# Editing a nanobody against a Rhizobium KTSC domain

The nanobody in this design covers an exposed β-strand, along with nearby loops and a neighbouring strand, on a KTSC domain-containing protein from Rhizobium. Such a surface offers backbone groups for hydrogen bonding as well as side chains to pack against.

Target sequence: METAVDSKLIEAITYDEDSRHLRVYLTNGQRREYEGVPKGVVVGLTMAESPGNFYMTAIRGKYPPRP

Starting nanobody: EVQLLESGGGEVQPGGSLRLSCAASGFTFSNYWMSWYRQAPGKQREWVSTILRMGNAVYAESVKGRFTISRDNAKNTLYLQMSSLRAEDTAVYYCAAIPAGLRDLRSIPESEYDYWGQGTLVTVKP

Predicted structure:
């Protein structure tokens, strides 16, 4: 469905496997940055049935935000 | 008919500036991420920058701090402001469009892009 993107919380990410730095780009234009995120968590986010729910429960508040 | 039409290329001295534009038509521009790629003579095409729907952007390390990507969704236009240009920036610059969707911005295969422009040549003189 080409028209479903407007309701999702997460638009995109970038992930640096070596530094374990995850950047999350939200659909409202905001950006969040997290340190120490294992690759398995990032894979889980991209494969989740609800990436927004995965983010809120497994990432947000679980990893140090960048200052 | 979908079209991406780049303009603004030309010759410039080292250290100079250029602004590229990409006029889009035939698709819902605001639903797409837009990217710039470039191809120098004898080299493979390389990614330069990508801009998301609401204006967040990522850049290749080789252009970071010198190039600024921007978009005007009301005008269906993508821009690339280039400054501090160097000889290695000489290339044909292409705009490209990919539908927005969750993915890692650093590793988008070229085959995932729906549309490509024909390119505009930027030459930085010796």
């Amino acid at each position: 469905m080409e028209t479903a993107v407007d309701s999702k919380l997460i638009e995109a990410i970038t992930y640096d496997e070596d530094s374990r730095h995850l950047r999350v780009y939200l659909t409202n234009g905001q950006r969040r940055e997290y340190e120490g995120v294992p690759k398995g968590v990032v894979v889980g986010l991209t494969m989740a049935e609800s990436p927004g729910n995965f983010y809120m429960t497994a990432i947000r508040g679980k990893y140090p935000p960048r200052p | 008919e979908v079209q991406l039409l780049e303009s603004g290329g030309g010759e410039v001295q080292p250290g100079g500036s250029l602004r590229l534009s990409c006029a889009a038509s035939g698709f819902t521009f605001s639903n797409y991420w837009m990217s710039w790629y470039r191809q120098a003579p004898g080299k493979q095409r390389e990614w330069v920058s990508t801009i998301l729907r609401m204006g967040n952007a990522v850049y290749a390390e080789s252009v970071k701090g010198r190039f600024t990507i921007s978009r005007d969704n009301a005008k269906n236009t993508l821009y690339l402001q280039m400054s501090s240009l160097r000889a290695e920036d000489t290339a044909v610059y292409y705009c490209a469009a990919i539908p927005a969707g969750l993915r890692d911005l650093r590793s988008i295969p070229e085959s995932e892009y729906d549309y490509w422009g024909q390119g505009t040549l930027v030459t930085v003189k010796p």

Numbering runs sequentially along each chain and follows no antibody scheme. Residues belong to the nanobody unless marked as the target's. At the start, the CDR3 loop lies along target Ala12 to Tyr15, while CDR1 and CDR2 gather around target Glu11, and CDR2 extends to target Tyr25.

All structures and outcomes here are computed from a model of the interface, and none is measured. Each trial is compared with the baseline, the best design up to that point.

## Trial 1: Arg53Val and Arg106Glu

Arg53 in CDR2 forms a salt bridge with target Glu11. Arg106 in CDR3 rests on target Thr14 and hydrogen-bonds to the backbone of target Tyr15. The variant comes out behind in the prediction and cannot be placed reliably on the target. Losing the salt bridge is a plausible cause, though the charge reversal at 106 may also contribute.

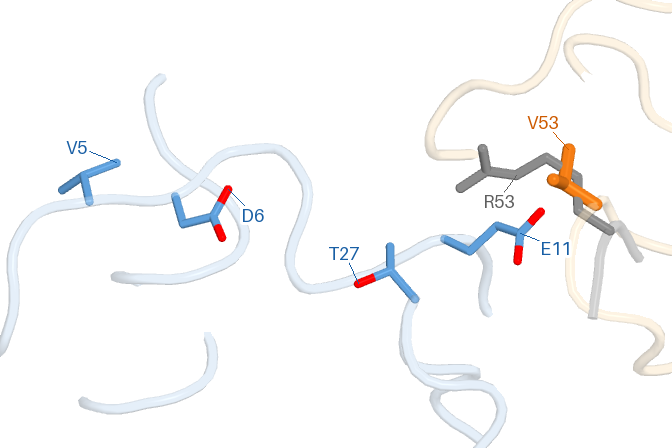
Arg53Val near target Val5, Asp6, Glu11 and Thr27, with the old side chain gray, the new one orange and target residues blue. Each close-up shows one of several predicted models, with close polar atoms joined by dashes; some don't hold up in repeat predictions, and the text doesn't count them.

## Trial 2: Leu102Thr and Leu105Phe

In CDR3, Leu102 touches target Ala12 and Pro51, while Leu105 lies against target Ala12, Thr14 and Tyr25. Predicted binding is essentially unchanged, and the baseline stays.

Thr102 hydrogen-bonds to the backbone of target Ile10. Phe105 keeps the leucine's contacts, including a backbone hydrogen bond with target Ile13, and adds packing on that residue. Arg106 also gains a salt bridge with target Asp16. Extra contacts need not improve a design, perhaps because polar groups must shed water to form them.

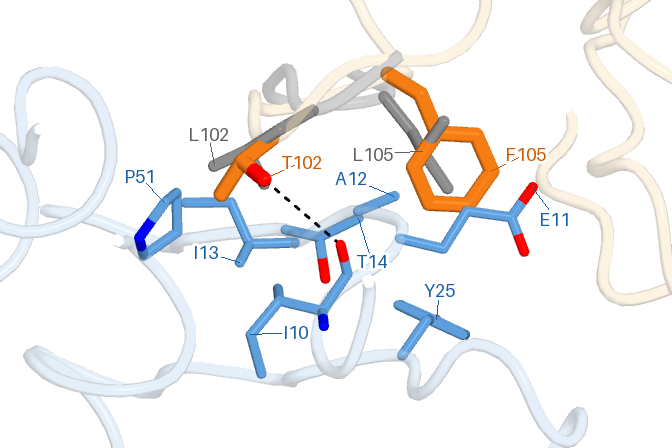
Leu102Thr and Leu105Phe beside target Ile10 to Thr14, Tyr25 and Pro51.

## Trial 3: Asn31Gln and Arg103Leu

Asn31 in CDR1 makes no lasting contact, and Arg103 in CDR3 pairs backbone to backbone with target Ile13. The result is a predicted loss, with no dependable model of the complex. Leucine could make the same backbone bond, so the contacts do not explain it.

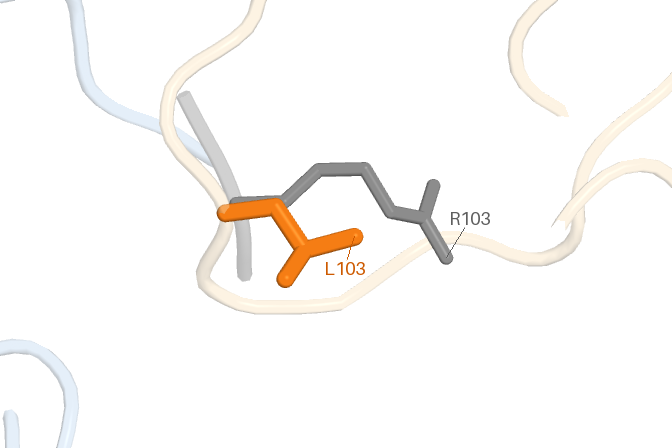
Arg103Leu, with no target residue near enough to be drawn.

## Trial 4: Ala57Val and Leu102Tyr

Ala57 in CDR2 grazes target Tyr25, and Leu102 sits against target Ala12 and Pro51. The modelled interaction gets much weaker, and the nanobody's position becomes uncertain. Both edits add bulk, so crowding at either site is a reasonable inference.

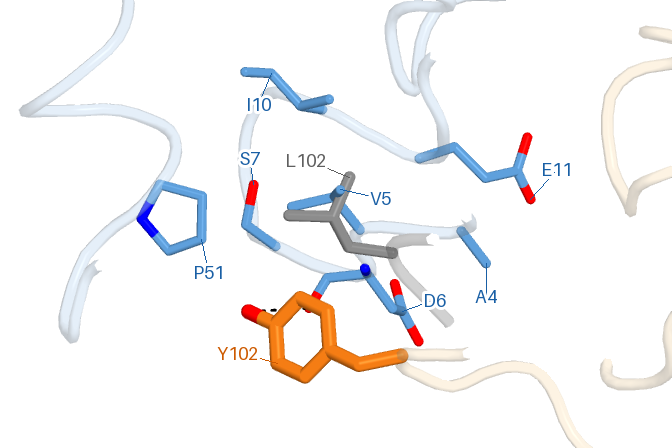
Leu102Tyr near target Ser7, Ile10, Glu11 and Pro51.

## Trial 5: Leu52Phe and Arg53Ile

Leu52 in CDR2 fits against target Glu11, Ala12 and Tyr25, next to the salt bridge made by Arg53. The pair brings a large predicted loss and leaves no trustworthy arrangement to inspect. Isoleucine cannot pair with a carboxylate, and phenylalanine may be too large for the leucine's place.

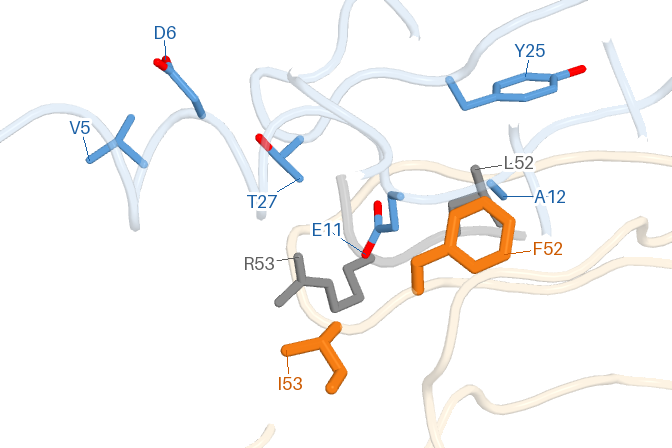
Leu52Phe and Arg53Ile beside target Glu11, Ala12, Tyr25 and Thr27.

## Trial 6: Asp104Asn and Arg106Leu

Both original CDR3 residues lie against target Thr14 and hydrogen-bond to the backbone of target Tyr15. Predicted binding is stronger, and both edits enter the baseline.

Asn104 keeps both contacts, while Leu106 keeps only the packing. A neutral amide, able to donate and accept hydrogen bonds, may suit the target backbone better than a carboxylate. Leucine may likewise suit the threonine's methyl group. Either edit could account for the gain.

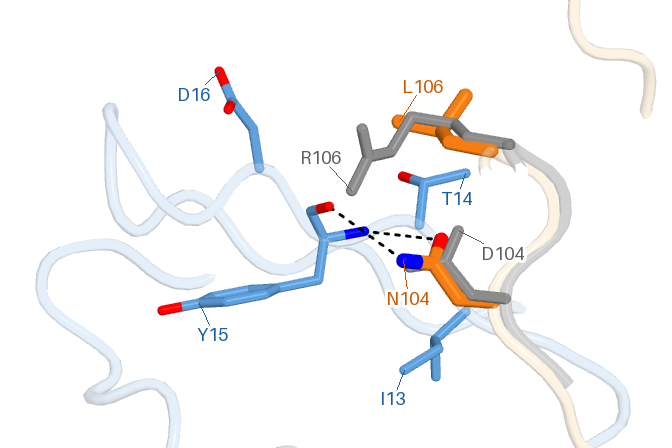
Asp104Asn and Arg106Leu along target Ile13 to Asp16.

## Trial 7: Arg53Val and Asn104Leu

Arg53 pairs with target Glu11, and Asn104 bonds to the backbone of target Tyr15. Replacing them is predicted to diminish binding, and the complex has no well-defined geometry. Neither hydrocarbon side chain can reproduce the polar contact it replaces, which probably explains the loss.

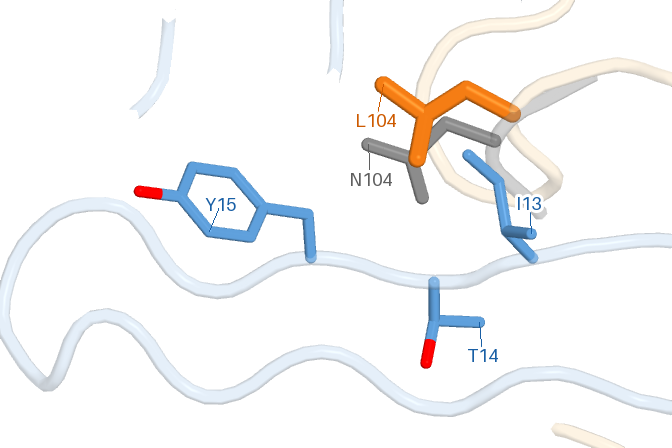
Asn104Leu beside target Ile13, Thr14 and Tyr15.

## Trial 8: Arg53Tyr and Asn104Ile

These edits replace the same partners of target Glu11 and Tyr15. The variant falls far behind in the prediction, with its placement unresolved. The same side-chain bonds are presumably forfeited, and an aromatic ring or a β-branched isoleucine may also be harder to accommodate.

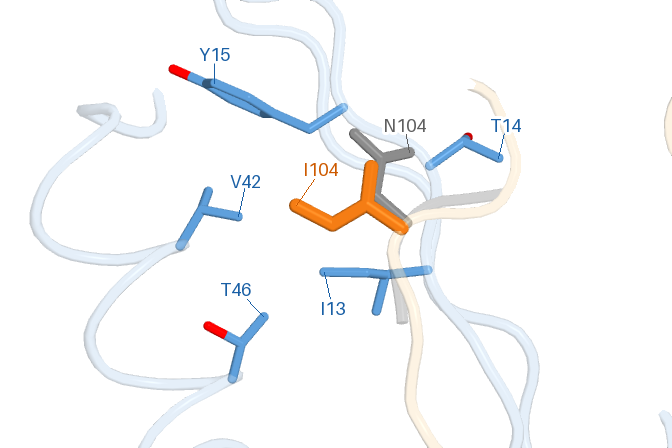
Asn104Ile with target Ile13 to Tyr15, Val42 and Thr46.

## Trial 9: Ala100Tyr and Ser107Thr

In CDR3, Ala100 only brushes target Glu11, and Ser107 has no persistent partner on the target. The variant comes out ahead in the prediction and becomes the baseline. Tyr100 and Thr107 touch the target no more than their predecessors do, so direct contacts offer no explanation. An effect on loop shape is possible.

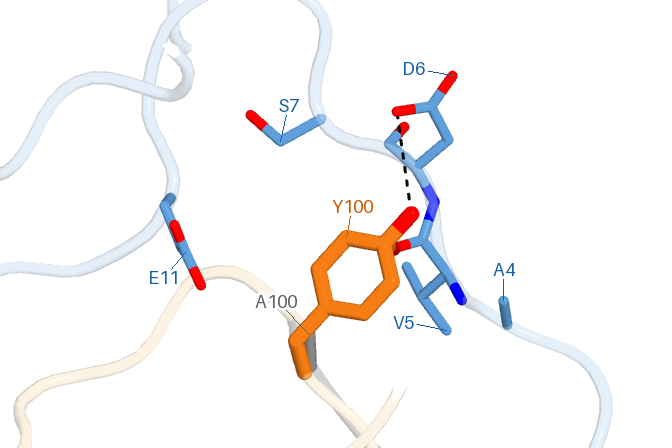
Ala100Tyr near target Ala4 to Ser7 and Glu11.

## Trial 10: Trp33Lys and Leu102Phe

Trp33 in CDR1 hydrogen-bonds to target Glu11 and covers target Ala12, while Leu102 meets target Ala12 and Pro51. Predicted binding is much weaker, and no clear bound arrangement emerges. As in trial 4, a ring at 102 accompanies a large loss, suggesting limited room, although Lys33 may share the blame.

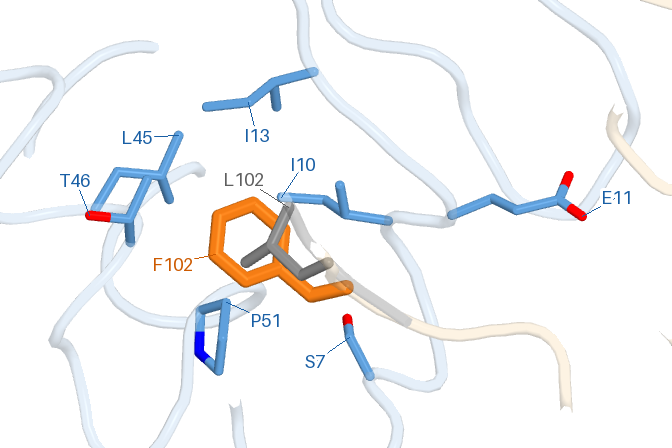
Leu102Phe among target Ile10, Ile13, Leu45, Thr46 and Pro51.

## Trial 11: Val58Leu and Gly101Ala

Val58 in CDR2 leans on target Tyr25, and Gly101 in CDR3 lies just within reach of target Glu11. The modelled interaction gets weaker.

Both new residues keep those contacts, but Leu52 loses its packing on target Ala12 while Arg53 gains packing on target Glu11. The added bulk may nudge CDR2 into a poorer fit, or CDR3 may need glycine's backbone freedom.

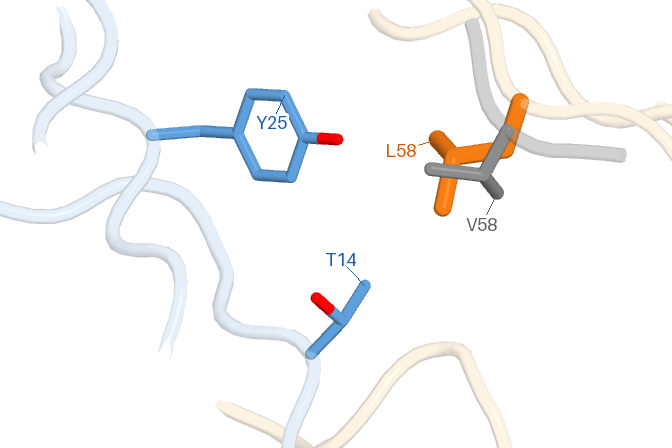
Val58Leu beside target Thr14 and Tyr25.

## Trial 12: Trp33Thr and Pro99Lys

Trp33 touches target Ala12 and bonds to target Glu11, whereas Pro99 in CDR3 makes no regular contact. The edits are predicted to boost binding, and both are carried forward.

Neither new residue touches the target consistently, and Leu105 loses its contact with target Tyr25, so the contacts leave the gain unexplained. Removing a bulky ring or a rigid proline may let the loops settle differently. In this setting, the tryptophan is dispensable despite its contacts.

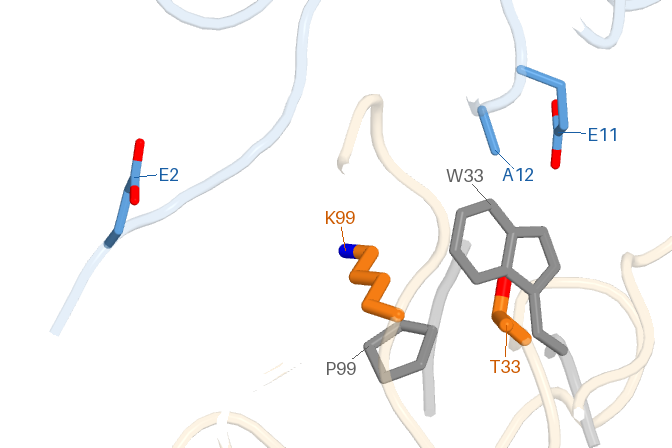
Trp33Thr and Pro99Lys with target Glu2, Glu11 and Ala12.

## Trial 13: Gly101Lys and Glu112Asn

In the new baseline, Gly101 skims target Ala4, Val5 and Glu11, and Glu112 in CDR3 touches the like-charged target Glu2. A large predicted loss follows.

Lys101 only grazes target Glu11, forming no salt bridge, and Asn112 loses steady contact. Relieving repulsion would be expected to help, so suspicion falls on replacing the glycine, as in trial 11. Lost packing at 112 may matter too.

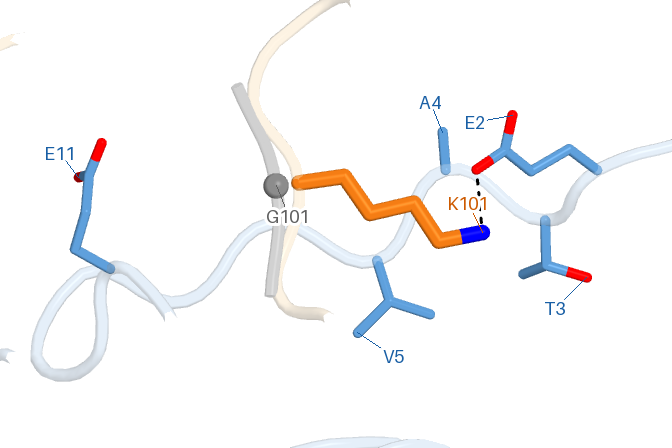
Gly101Lys near target Glu2 to Val5 and Glu11.

## Trial 14: Asn56Asp and Leu106Arg

Asn56 in CDR2 rests on target Tyr25, and Leu106 on target Thr14. The modelled interaction weakens sharply.

Both contacts survive, Asp56 gains a salt bridge with target Arg31, and Leu102 reaches target Leu45, so the contacts alone do not account for the loss. Restoring arginine undoes part of trial 6, which hints that position 106 prefers an uncharged side chain.

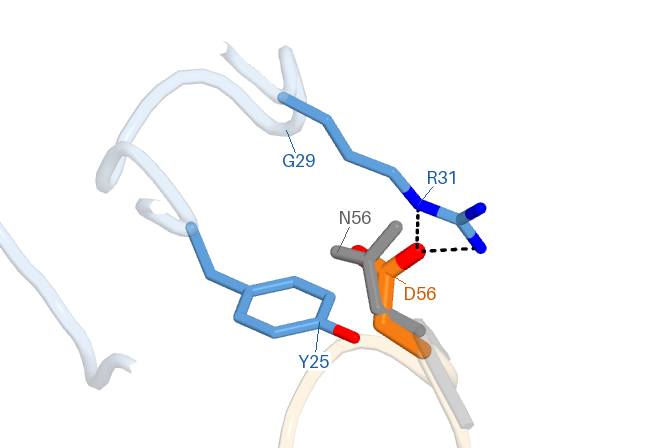
Asn56Asp beside target Tyr25, Gly29 and Arg31.

## Trial 15: Leu102Ile and Asn104Leu

Leu102 now nestles among target Ile10, Thr46 and Pro51. Asn104 lies along target Ile13 to Tyr15, still bonded to the tyrosine's backbone. The variant lands far behind in the prediction, without a reliable placement. Leucine cannot make that side-chain hydrogen bond, and isoleucine's branching may fit poorly at 102.

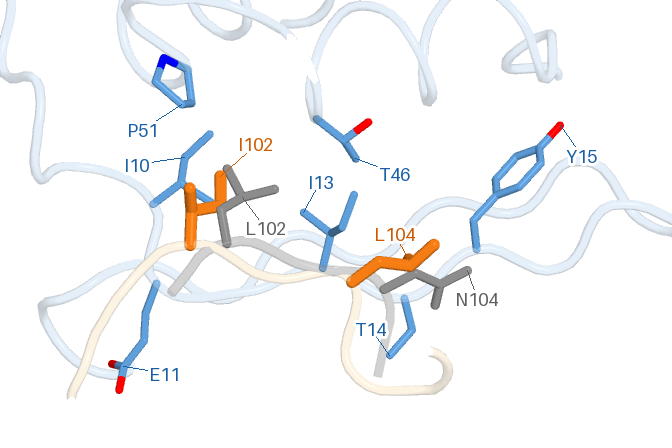
Leu102Ile and Asn104Leu with target Ile10, Ile13 to Tyr15, Thr46 and Pro51.

## Trial 16: Asn104Leu and Leu106Glu

Asn104 and Leu106 both touch target Thr14, and the asparagine also bonds to target Tyr15. Predicted binding is far weaker.

Both positions keep their packing, and Met54 gains contact with target Gly29, but the hydrogen bond from 104 disappears. Leaving a target backbone group without its partner is probably costly. Glu106 also puts charge back at a position that may disfavor it.

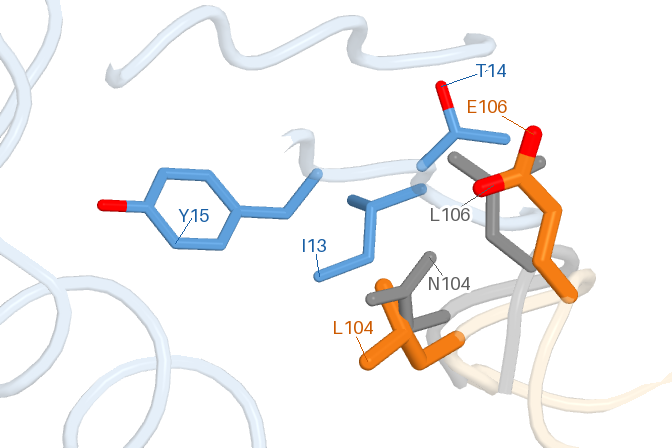
Asn104Leu and Leu106Glu along target Ile13 to Tyr15.

## Trial 17: Ala57Thr and Asn104Leu

Ala57 lightly touches target Tyr25, while Asn104 holds the backbone of target Tyr15. The pair is predicted to diminish binding greatly, and the bound geometry is uncertain. Every variant with leucine or isoleucine at 104 loses ground, which points to the missing hydrogen bond. Crowding at 57, as suspected in trial 4, may add to it.

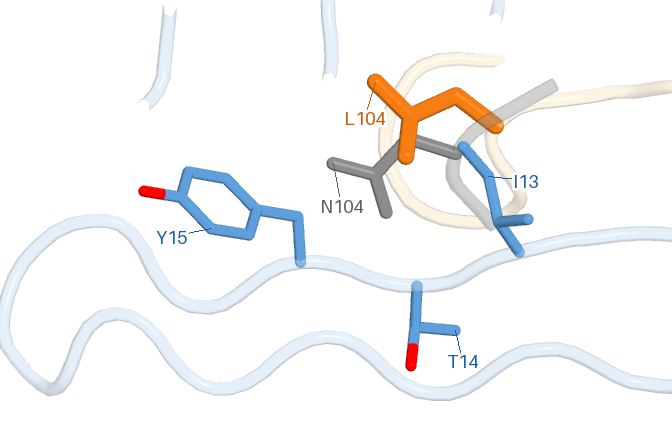
Asn104Leu next to target Ile13, Thr14 and Tyr15.

## The final design

The best design is the baseline set in trial 12, carrying Trp33Thr, Pro99Lys, Ala100Tyr, Asp104Asn, Arg106Leu and Ser107Thr. It comes out far ahead of the start in the prediction, and its interface is modelled with moderate confidence.

Final nanobody: EVQLLESGGGEVQPGGSLRLSCAASGFTFSNYTMSWYRQAPGKQREWVSTILRMGNAVYAESVKGRFTISRDNAKNTLYLQMSSLRAEDTAVYYCAAIKYGLRNLLTIPESEYDYWGQGTLVTVKP

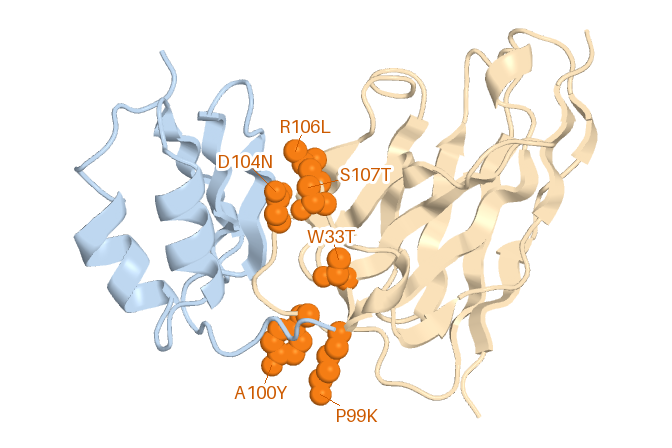
The final complex, with the target pale blue, the nanobody pale orange and side chains that differ from the start as orange spheres.

## What this target wants from a binder

The predictions favor a CDR3 that runs along the exposed strand, with the backbones of residues 103 and 105 bonded to target Ile13. Because all edits come in pairs, individual side-chain preferences are inferences. Position 104 appears to want a small polar group, preferably asparagine, that bonds to the backbone of target Tyr15. Leucine suits 106, against target Thr14, and 102, among target Ile10, Thr46 and Pro51. Position 105 suits a hydrophobic residue, and phenylalanine there is tolerated together with threonine at 102.

In CDR2, the predictions favor Arg53 paired with target Glu11, and Leu52, Asn56 and Val58 around target Tyr25. They also favor Thr33 with Lys99, and Tyr100 with Thr107, although these residues make little direct contact.

The changes to avoid, on this computed evidence, are removing the charge at 53, placing a hydrophobic side chain at 104, an aromatic ring at 102 or a charge at 106, and enlarging Ala57 or Gly101.